Scientist: The target is a beta/gamma crystallin from Hyphomicrobiales: MMIRSLLIALLLLVSLPQTATANTLTAREVQNEMLNKTIVTHRFGMRVTMRYLPGGVVSAKALLGSVDGTWRARGNQICSTFPRGPAKGTSCVSFKRNGDKRYISSEGVRFRVVD

The starting binder is a nanobody: QVQLQESGGGLVQAGGSLRLSCAASGSISSFNVMGWYRQAPGKEREFVAGINSDGDTEYADSVKGRFTISRDNDTVYLQMNSLKPEDTAVYYCAALRLINDNIFNLEVYWGQGTQVTVSS

Modelled complex:
């Protein structure tokens, strides 16, 4: 007695794919919306201005001081290294859209592009 | 290592003025920013004003044009003019230092706070 046909039909009821996160920027959107843009966020209530510059320099400026690091794109992430960090290497973040020219990084940092 | 002592708080009528002082003991030359924060009852501590070693300043939008921060060696001042009831809070002096020259990695030292009360 062959009962295999009913079991094969049940296995074709594949679970629906999970809803993709529509807010997450693609690699192309990161290139168009993050690179060579003026990014504004806050740290301890003070403004921080950041730019991902051509040539792999990331600039950060605030009342606290200015620091440059290096960056590169990796898919839809930007990976950044700042000097004198621990030996842990590079931190990588992806981005979610949070309104017009407003974003949240994968580390939870809210920021705005002003240009 | 650094100790911060605020003074100059008190009770003042709306439209009045106060001048807060923050005296530092110990070495202060390594701090990147000296500043003022405030905390009203039931609210989070918020930034008010900051000054760096070059004399550059930054103010919260709510106090721009009314408050002036200044620095003289190891003493930081906050001149508060045109005071409003919503300025009522405990005001804290803060000293902020970068760790490893990284603006995302900070040490913060707090004073004990001074009460400012603005009556209507």
């Amino acid at each position: 007695m062959m009962i295999r046909s009913l079991l094969i039909a049940l296995l074709l009821l594949v679970s629906l794919p999970q809803t993709a996160t529509a807010n997450t920027l693609t690699a192309r959107e990161v290139q168009n919306e993050m690179l060579n843009k003026t990014i504004v966020t806050h740290r301890f209530g003070m403004r921080v201005t950041m730019r991902y510059l051509p040539g792999g320099v990331v600039s950060a400026k605030a009342l606290l001081g200015s620091v440059d690091g290096t960056w590169r794109a990796r898919g839809n992430q930007i990976c950044s290294t700042f000097p004198r960090g621990p030996a842990k290497g590079t931190s990588c973040v992806s981005f979610k859209r949070n309104g017009d020219k407003r974003y949240i990084s994968s580390e939870g940092v809210r920021f705005r592009v002003v240009d | 290592q650094v100790q911060l002592q605020e003074s100059g708080g008190g009770l003042v009528q709306a439209g009045g003025s106060l001048r807060l002082s923050c005296a530092a003991s110990g070495s202060i030359s390594s701090f990147n920013v000296m500043g003022w924060y405030r905390q009203a009852p039931g609210k989070e501590r918020e930034f008010v004003a900051g000054i760096n070693s070059d004399g550059d300043t930054e103010y919260a939008d709510s106090v721009k044009g009314r408050f002036t921060i200044s620095r003289d060696n190891d003493t930081v001042y906050l001149q508060m003019n045109s005071l409003k009831p919503e300025d009522t809070a405990v005001y804290y002096c803060a000293a902020l230092r970068l760790i490893n020259d990284n603006i995302f990695n900070l040490e913060v030292y707090w004073g004990q706070g001074t009460q400012v009360t603005v009556s209507s």

How does it sit?

Colleague: Numbering sequentially along each chain, all three CDR loops gather around target L63 and L64. Framework residues meet target F44 to M46, while CDR3 reaches target F82 and R84. All structures are computer models, and binding effects are predicted from them, not measured.

Scientist: That design is our incumbent. In CDR2, E58 touches target M46 and hydrogen-bonds to R47's backbone; in CDR3, I103 contacts target A60, L64, G65 and V67. How would you rate E58K with I103A?

Colleague: Very harmful, the prediction says. No reliable pose emerges. Reversing a charge and trimming a hydrophobic side chain could each contribute.

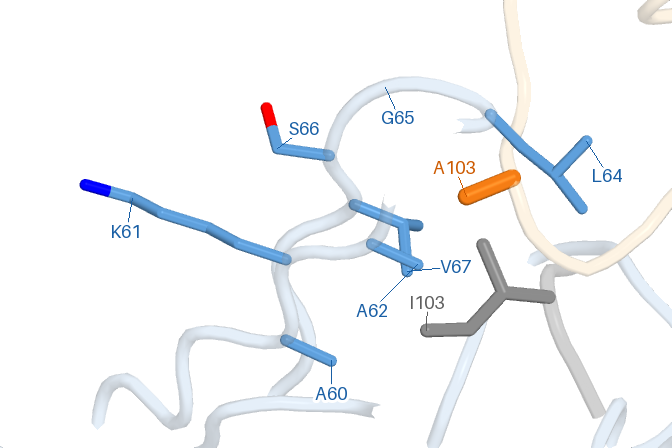
I103A near target A60, L64 and V67, with the old side chain gray, the new orange and the target blue. Here and below, any dashes link polar atoms that lie close in one sampled model; the discussion ignores those that don't recur across predictions.

Scientist: Binder D56 only grazes target L63. Will the target be bound less tightly after D56E with E58H?

Colleague: Yes, far less tightly, as modelled. Histidine contacts target M46, R47 and L63 but loses the backbone hydrogen bond, which packing may not replace.

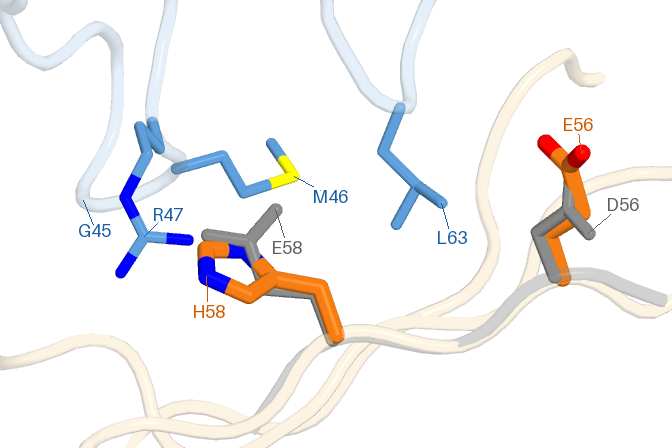
E58H and D56E near target M46, R47 and L63.

Scientist: In CDR3, L96 touches target L64, while F104 contacts target M50, A60 and F82 and bonds through its backbone to R43. Which way does affinity move with L96K and F104W?

Colleague: Sharply downward, in the prediction, with no dependable pose. Burying lysine's charge is a plausible cost, though neither mutation is isolated.

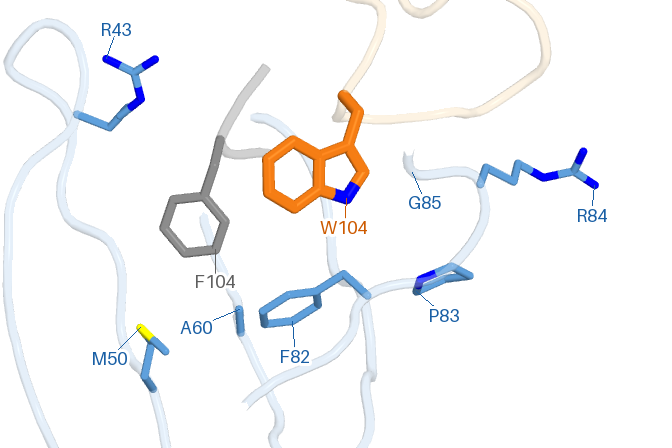
F104W laid onto the earlier pose, near target R43, M50 and F82.

Scientist: CDR2's G50 skims target L63. Could G50S with I103R give a tighter hold?

Colleague: No, a much looser hold is expected. The placement is uncertain, but arginine may suit isoleucine's largely nonpolar surroundings poorly.

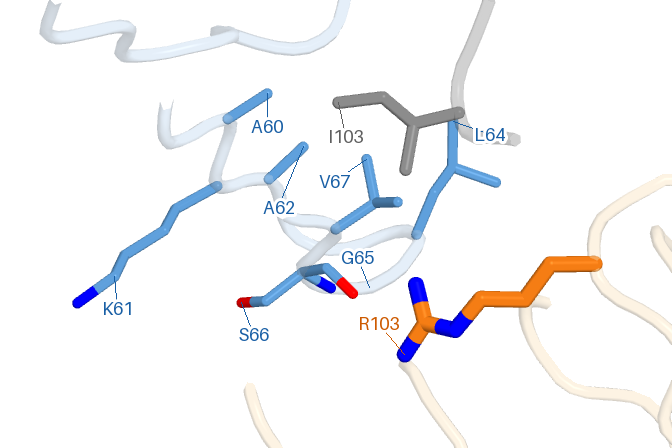
I103R laid onto the earlier pose, near target A60, L64 and V67.

Scientist: CDR2's T57 brushes target L63, and CDR3's D101 brushes target V67 and R84. Is T57V with D101R positive, negative or null?

Colleague: Null, by prediction. Both stay peripheral, with arginine grazing target S66 and V67, which may explain the tolerance. Binder I103 loses target V67.

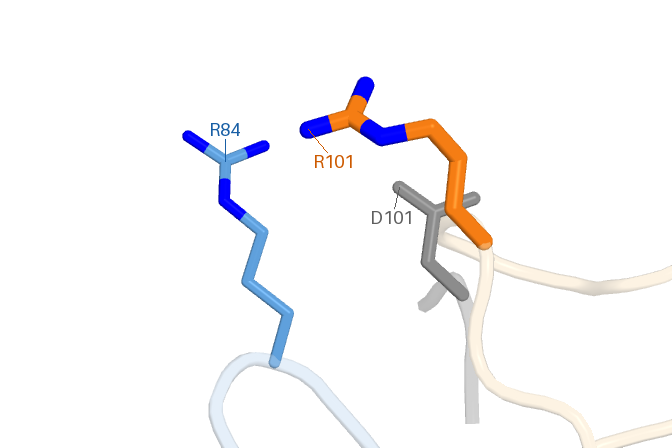
D101R near target R84.

Scientist: CDR3's N100 rests on target R84. How does the variant with N100Q and F104L compare with the incumbent?

Colleague: It matches it closely in predicted affinity. Yet glutamine finds no steady partner, and leucine gives up phenylalanine's contacts, merely grazing target A87. The contacts don't explain this result.

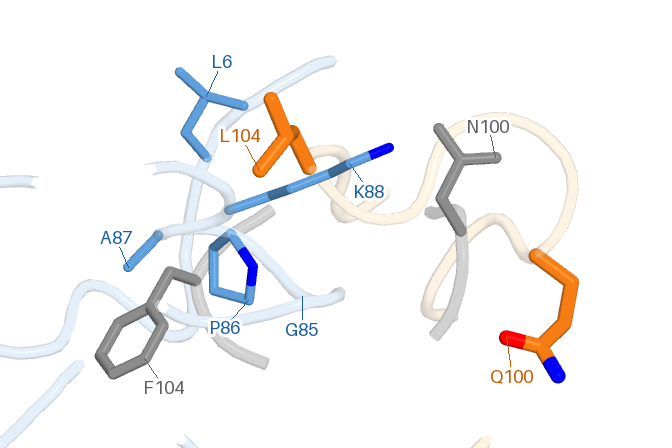
F104L and N100Q near target P86 and A87, with the old binder laid onto the new pose.

Scientist: CDR2's N52 lies against target L63 and hydrogen-bonds to its backbone. How would you rate N52M with T57V?

Colleague: Very harmful, as computed, with no convincing pose. T57V was tolerated in another pairing, so suspicion falls on methionine, which cannot donate asparagine's hydrogen bond.

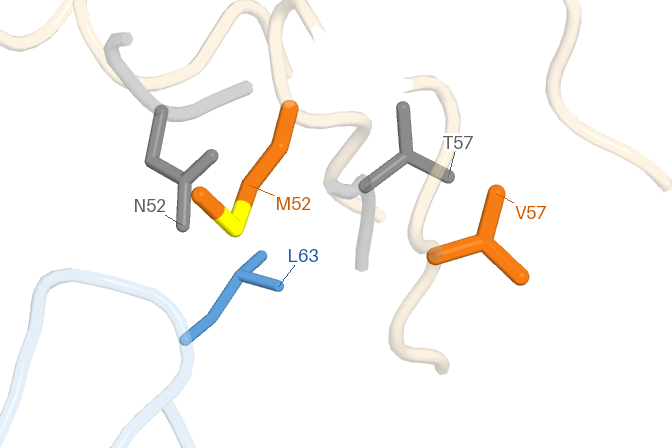
N52M and T57V near target L63.

Scientist: Will binding be less tight after E58V with L96W, replacing residues that touch target M46, R47 and L64?

Colleague: Yes, far less tight in the model. The pose shifts: tryptophan bonds to target F44's backbone, binder Y37 switches partners, and binder F47 loses target G45 and M46. Valine loses the bond to target R47. Tryptophan may be too bulky here.

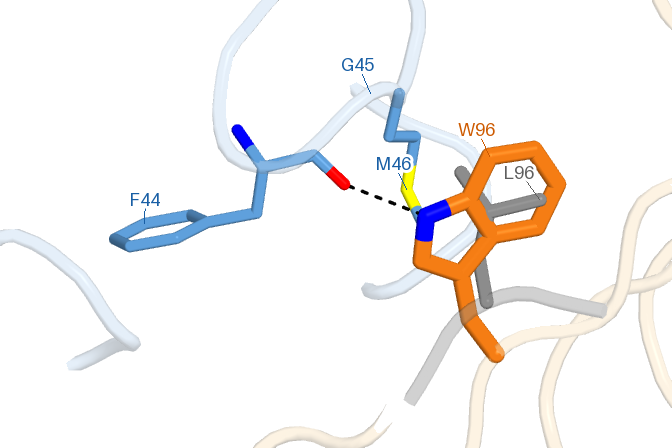
L96W near target F44, G45 and M46, with the old binder laid onto the new pose.

Scientist: CDR1's N32 contacts target L64. Where does affinity go with N32L and, at the periphery, T57M?

Colleague: Downward, the prediction says. Both positions keep their partners, but binder I103 loses target G65 and binder F104 loses target A60, suggesting an indirect disturbance of CDR3.

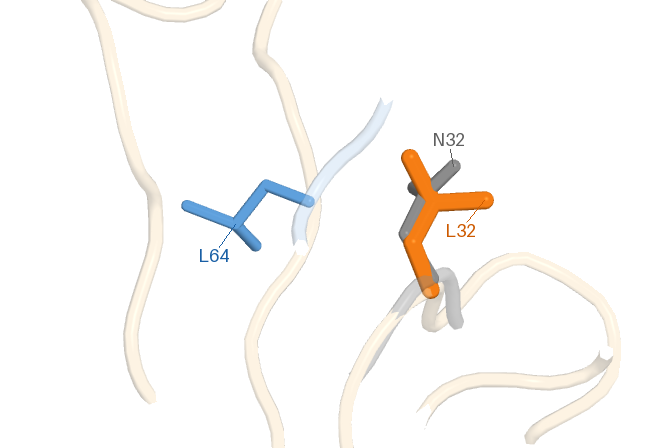
N32L near target L64.

Scientist: Could L96F and N100Y, at the positions touching target L64 and R84, give a tighter hold?

Colleague: Yes, a tighter hold is predicted, and this becomes the incumbent. Phenylalanine spans target F44, M46 and L64, while tyrosine lies along target R84, G85 and P86. The backbone bond to target R43 passes from binder F104 to I103. Both rings plausibly improve packing, though their contributions can't be separated.

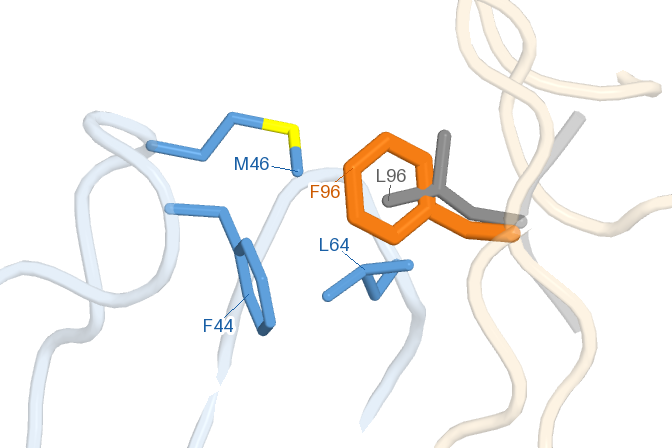
L96F near target F44, M46 and L64.

Scientist: Binder N52 still bonds to target L63, and CDR3's N105 skims target R43, G85 and P86. Is N52K with N105T positive, negative or null?

Colleague: Negative, as modelled. Lysine touches target L63 without the hydrogen bond, threonine has no lasting contact, and binder L98 loses target L64. Again, asparagine's bond appears useful.

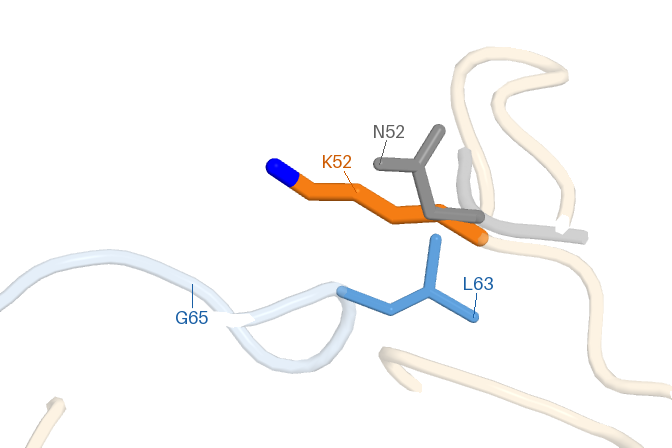
N52K near target L63 and G65.

Scientist: In CDR3, L98 contacts target L64, and L106 contacts target R43, F44 and L64. How does L98V with L106V compare with the incumbent?

Colleague: It outperforms it in predicted affinity and takes its place. Both valines retain target L64, and V106 keeps target F44. Binder I103 gains target K61, and binder F104 regains its bond to target R43. Shorter side chains may let the loop settle closer.

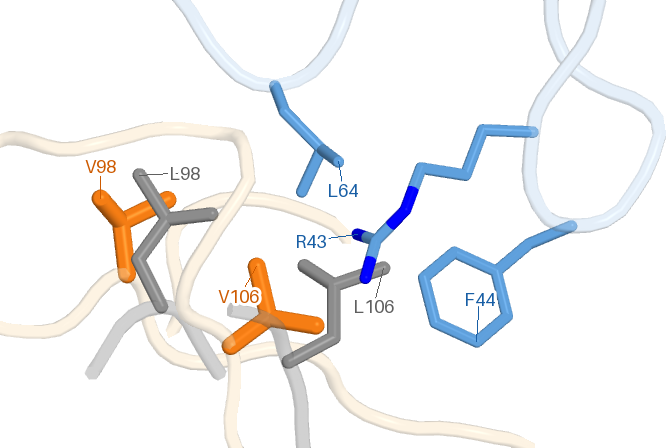
L106V and L98V near target R43, F44 and L64.

Scientist: Binder E58 still bonds to target R47, and V98 now meets target L64. How would you rate E58Q with V98F?

Colleague: Very harmful, by prediction. Glutamine keeps the hydrogen bond, but phenylalanine hardly reaches target L64, and binder Y100 and I103 shed contacts. The ring may displace CDR3, or glutamate's charge may matter.

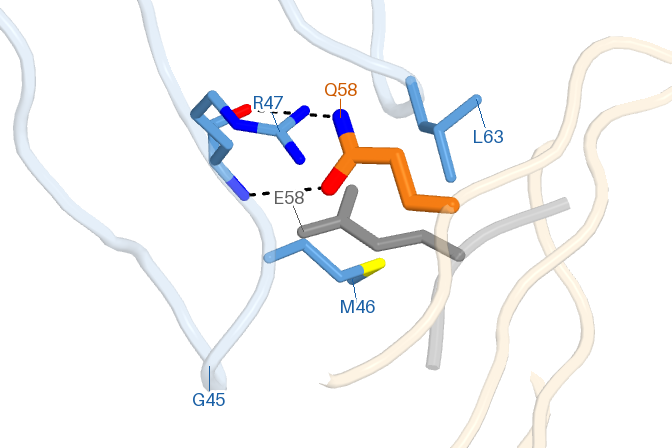
E58Q near target M46, R47 and L63.

Scientist: Binder N105 now grazes target R84, and CDR3's V108 touches target F44. Will binding be less tight after N105Y with V108L?

Colleague: No, about equally tight in the model, so the incumbent stays. Tyrosine reaches target G85 and P86, and leucine keeps target F44. Added contact apparently need not add affinity.

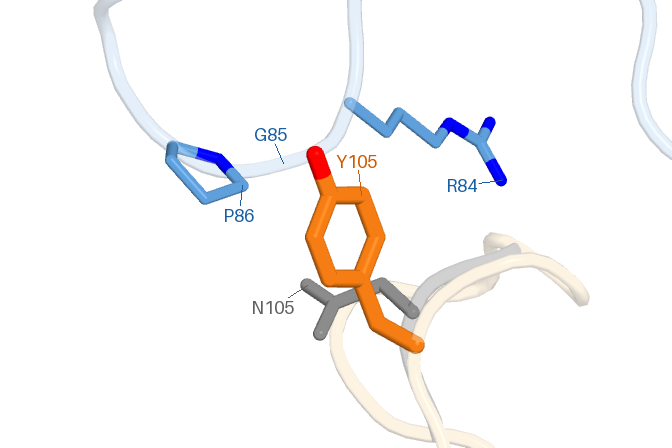
N105Y near target R84, G85 and P86.

Scientist: Binder G50 skims target L63, while CDR3's N102 touches target V67 and bonds to P83's backbone. Which way does affinity move with G50M and N102V?

Colleague: Steeply downward, as computed. Methionine meets target M46, which binder F47 loses; valine touches target R84 but forfeits the hydrogen bond. Crowding or that missing bond could be responsible.

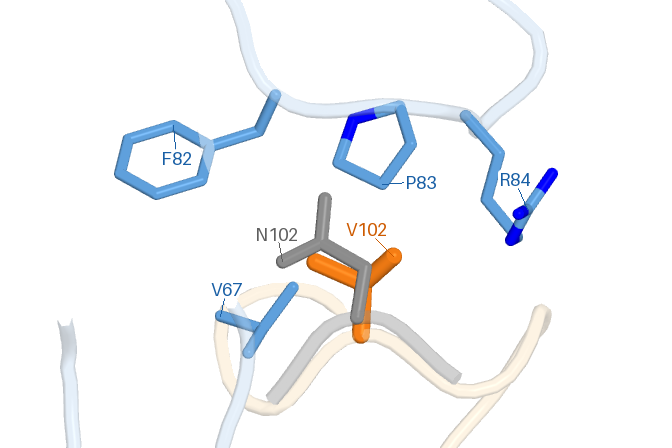
N102V near target V67, P83 and R84.

Scientist: Binder F96 sits among target F44, M46 and L64. Could F96K with N102I tighten the hold?

Colleague: No, a far looser hold is expected, and no trustworthy pose appears. The variant probably puts charge in a hydrophobic patch while removing a hydrogen bond.

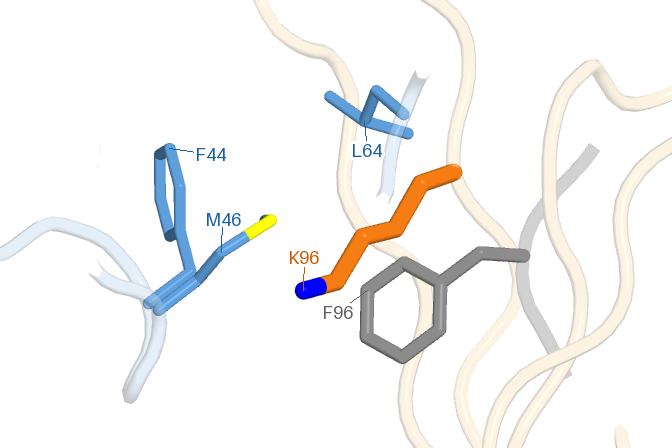
F96K near target F44, M46 and L64.

Scientist: Binder F104 contacts target M50, A60, V67 and F82, and V106 contacts target F44 and L64. Is F104W with V106T positive, negative or null?

Colleague: Null, in the prediction, so neither is kept. Tryptophan adds packing against target R43 and V48 but loses V67, while threonine loses target L64. Gains and losses may cancel. This tolerance also points toward lysine as the problem in L96K with F104W.

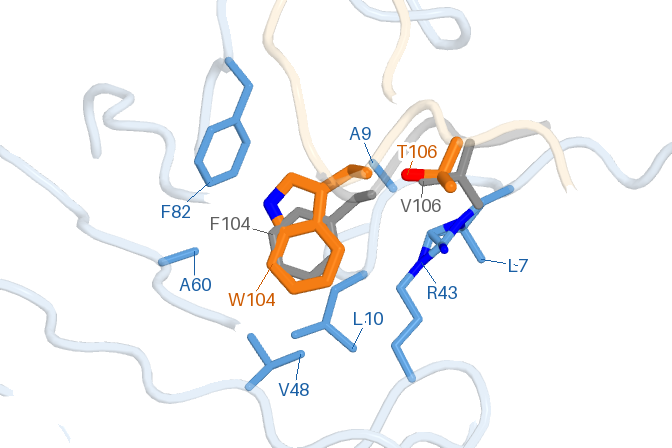
F104W and V106T near target R43, V48 and F82, with the old binder laid onto the new pose.

Scientist: Binder F96 fills the patch by target F44, and Y100 covers target R84 to P86. How does F96Y with Y100I compare with the incumbent?

Colleague: It falls far short in predicted affinity. Y96 keeps the same partners, but I100 retains only target G85. Lost ring packing, a buried hydroxyl, or both could explain it.

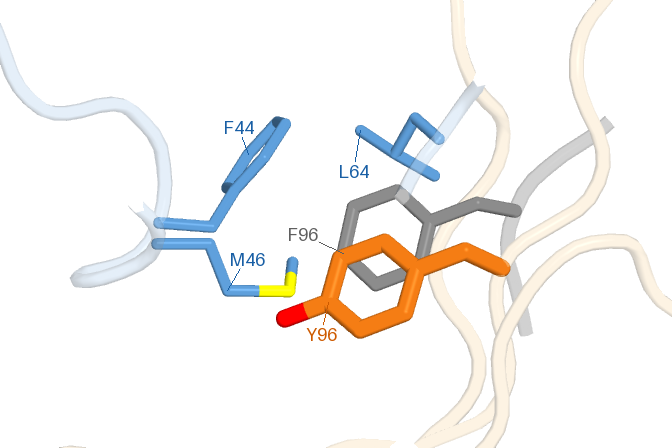
F96Y near target F44, M46 and L64.

Scientist: Which design is best overall?

Colleague: The one carrying L96F, L98V, N100Y and L106V, with a confidently modelled interface and far better predicted binding than the start: QVQLQESGGGLVQAGGSLRLSCAASGSISSFNVMGWYRQAPGKEREFVAGINSDGDTEYADSVKGRFTISRDNDTVYLQMNSLKPEDTAVYYCAAFRVIYDNIFNVEVYWGQGTQVTVSS

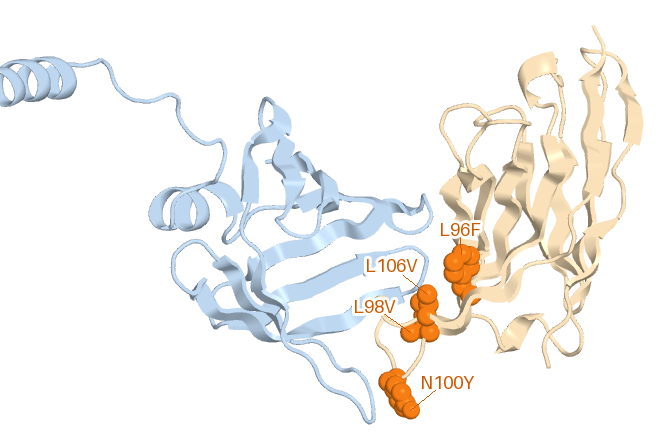
The final complex, with the target pale blue, the binder pale orange and mutated side chains as orange spheres.

Scientist: What does this target want from a binder?

Colleague: The predictions favor fitted hydrophobic packing around target F44, M46 and L64, with phenylalanine at binder position 96 and compact valines at 98 and 106. They favor tyrosine at 100 along target R84 to P86, and isoleucine at 103 against the target's A60 to V67 stretch. Binder N52, E58 and N102 are best kept, probably in part for their hydrogen bonds to the target's backbone, while positions 101, 104, 105 and 108 look more forgiving.

The predictions disfavor lysine, tryptophan or tyrosine at 96, phenylalanine at 98, alanine or arginine at 103, and enlarging binder G50. Since every mutation comes paired with another, each single-position preference remains an inference.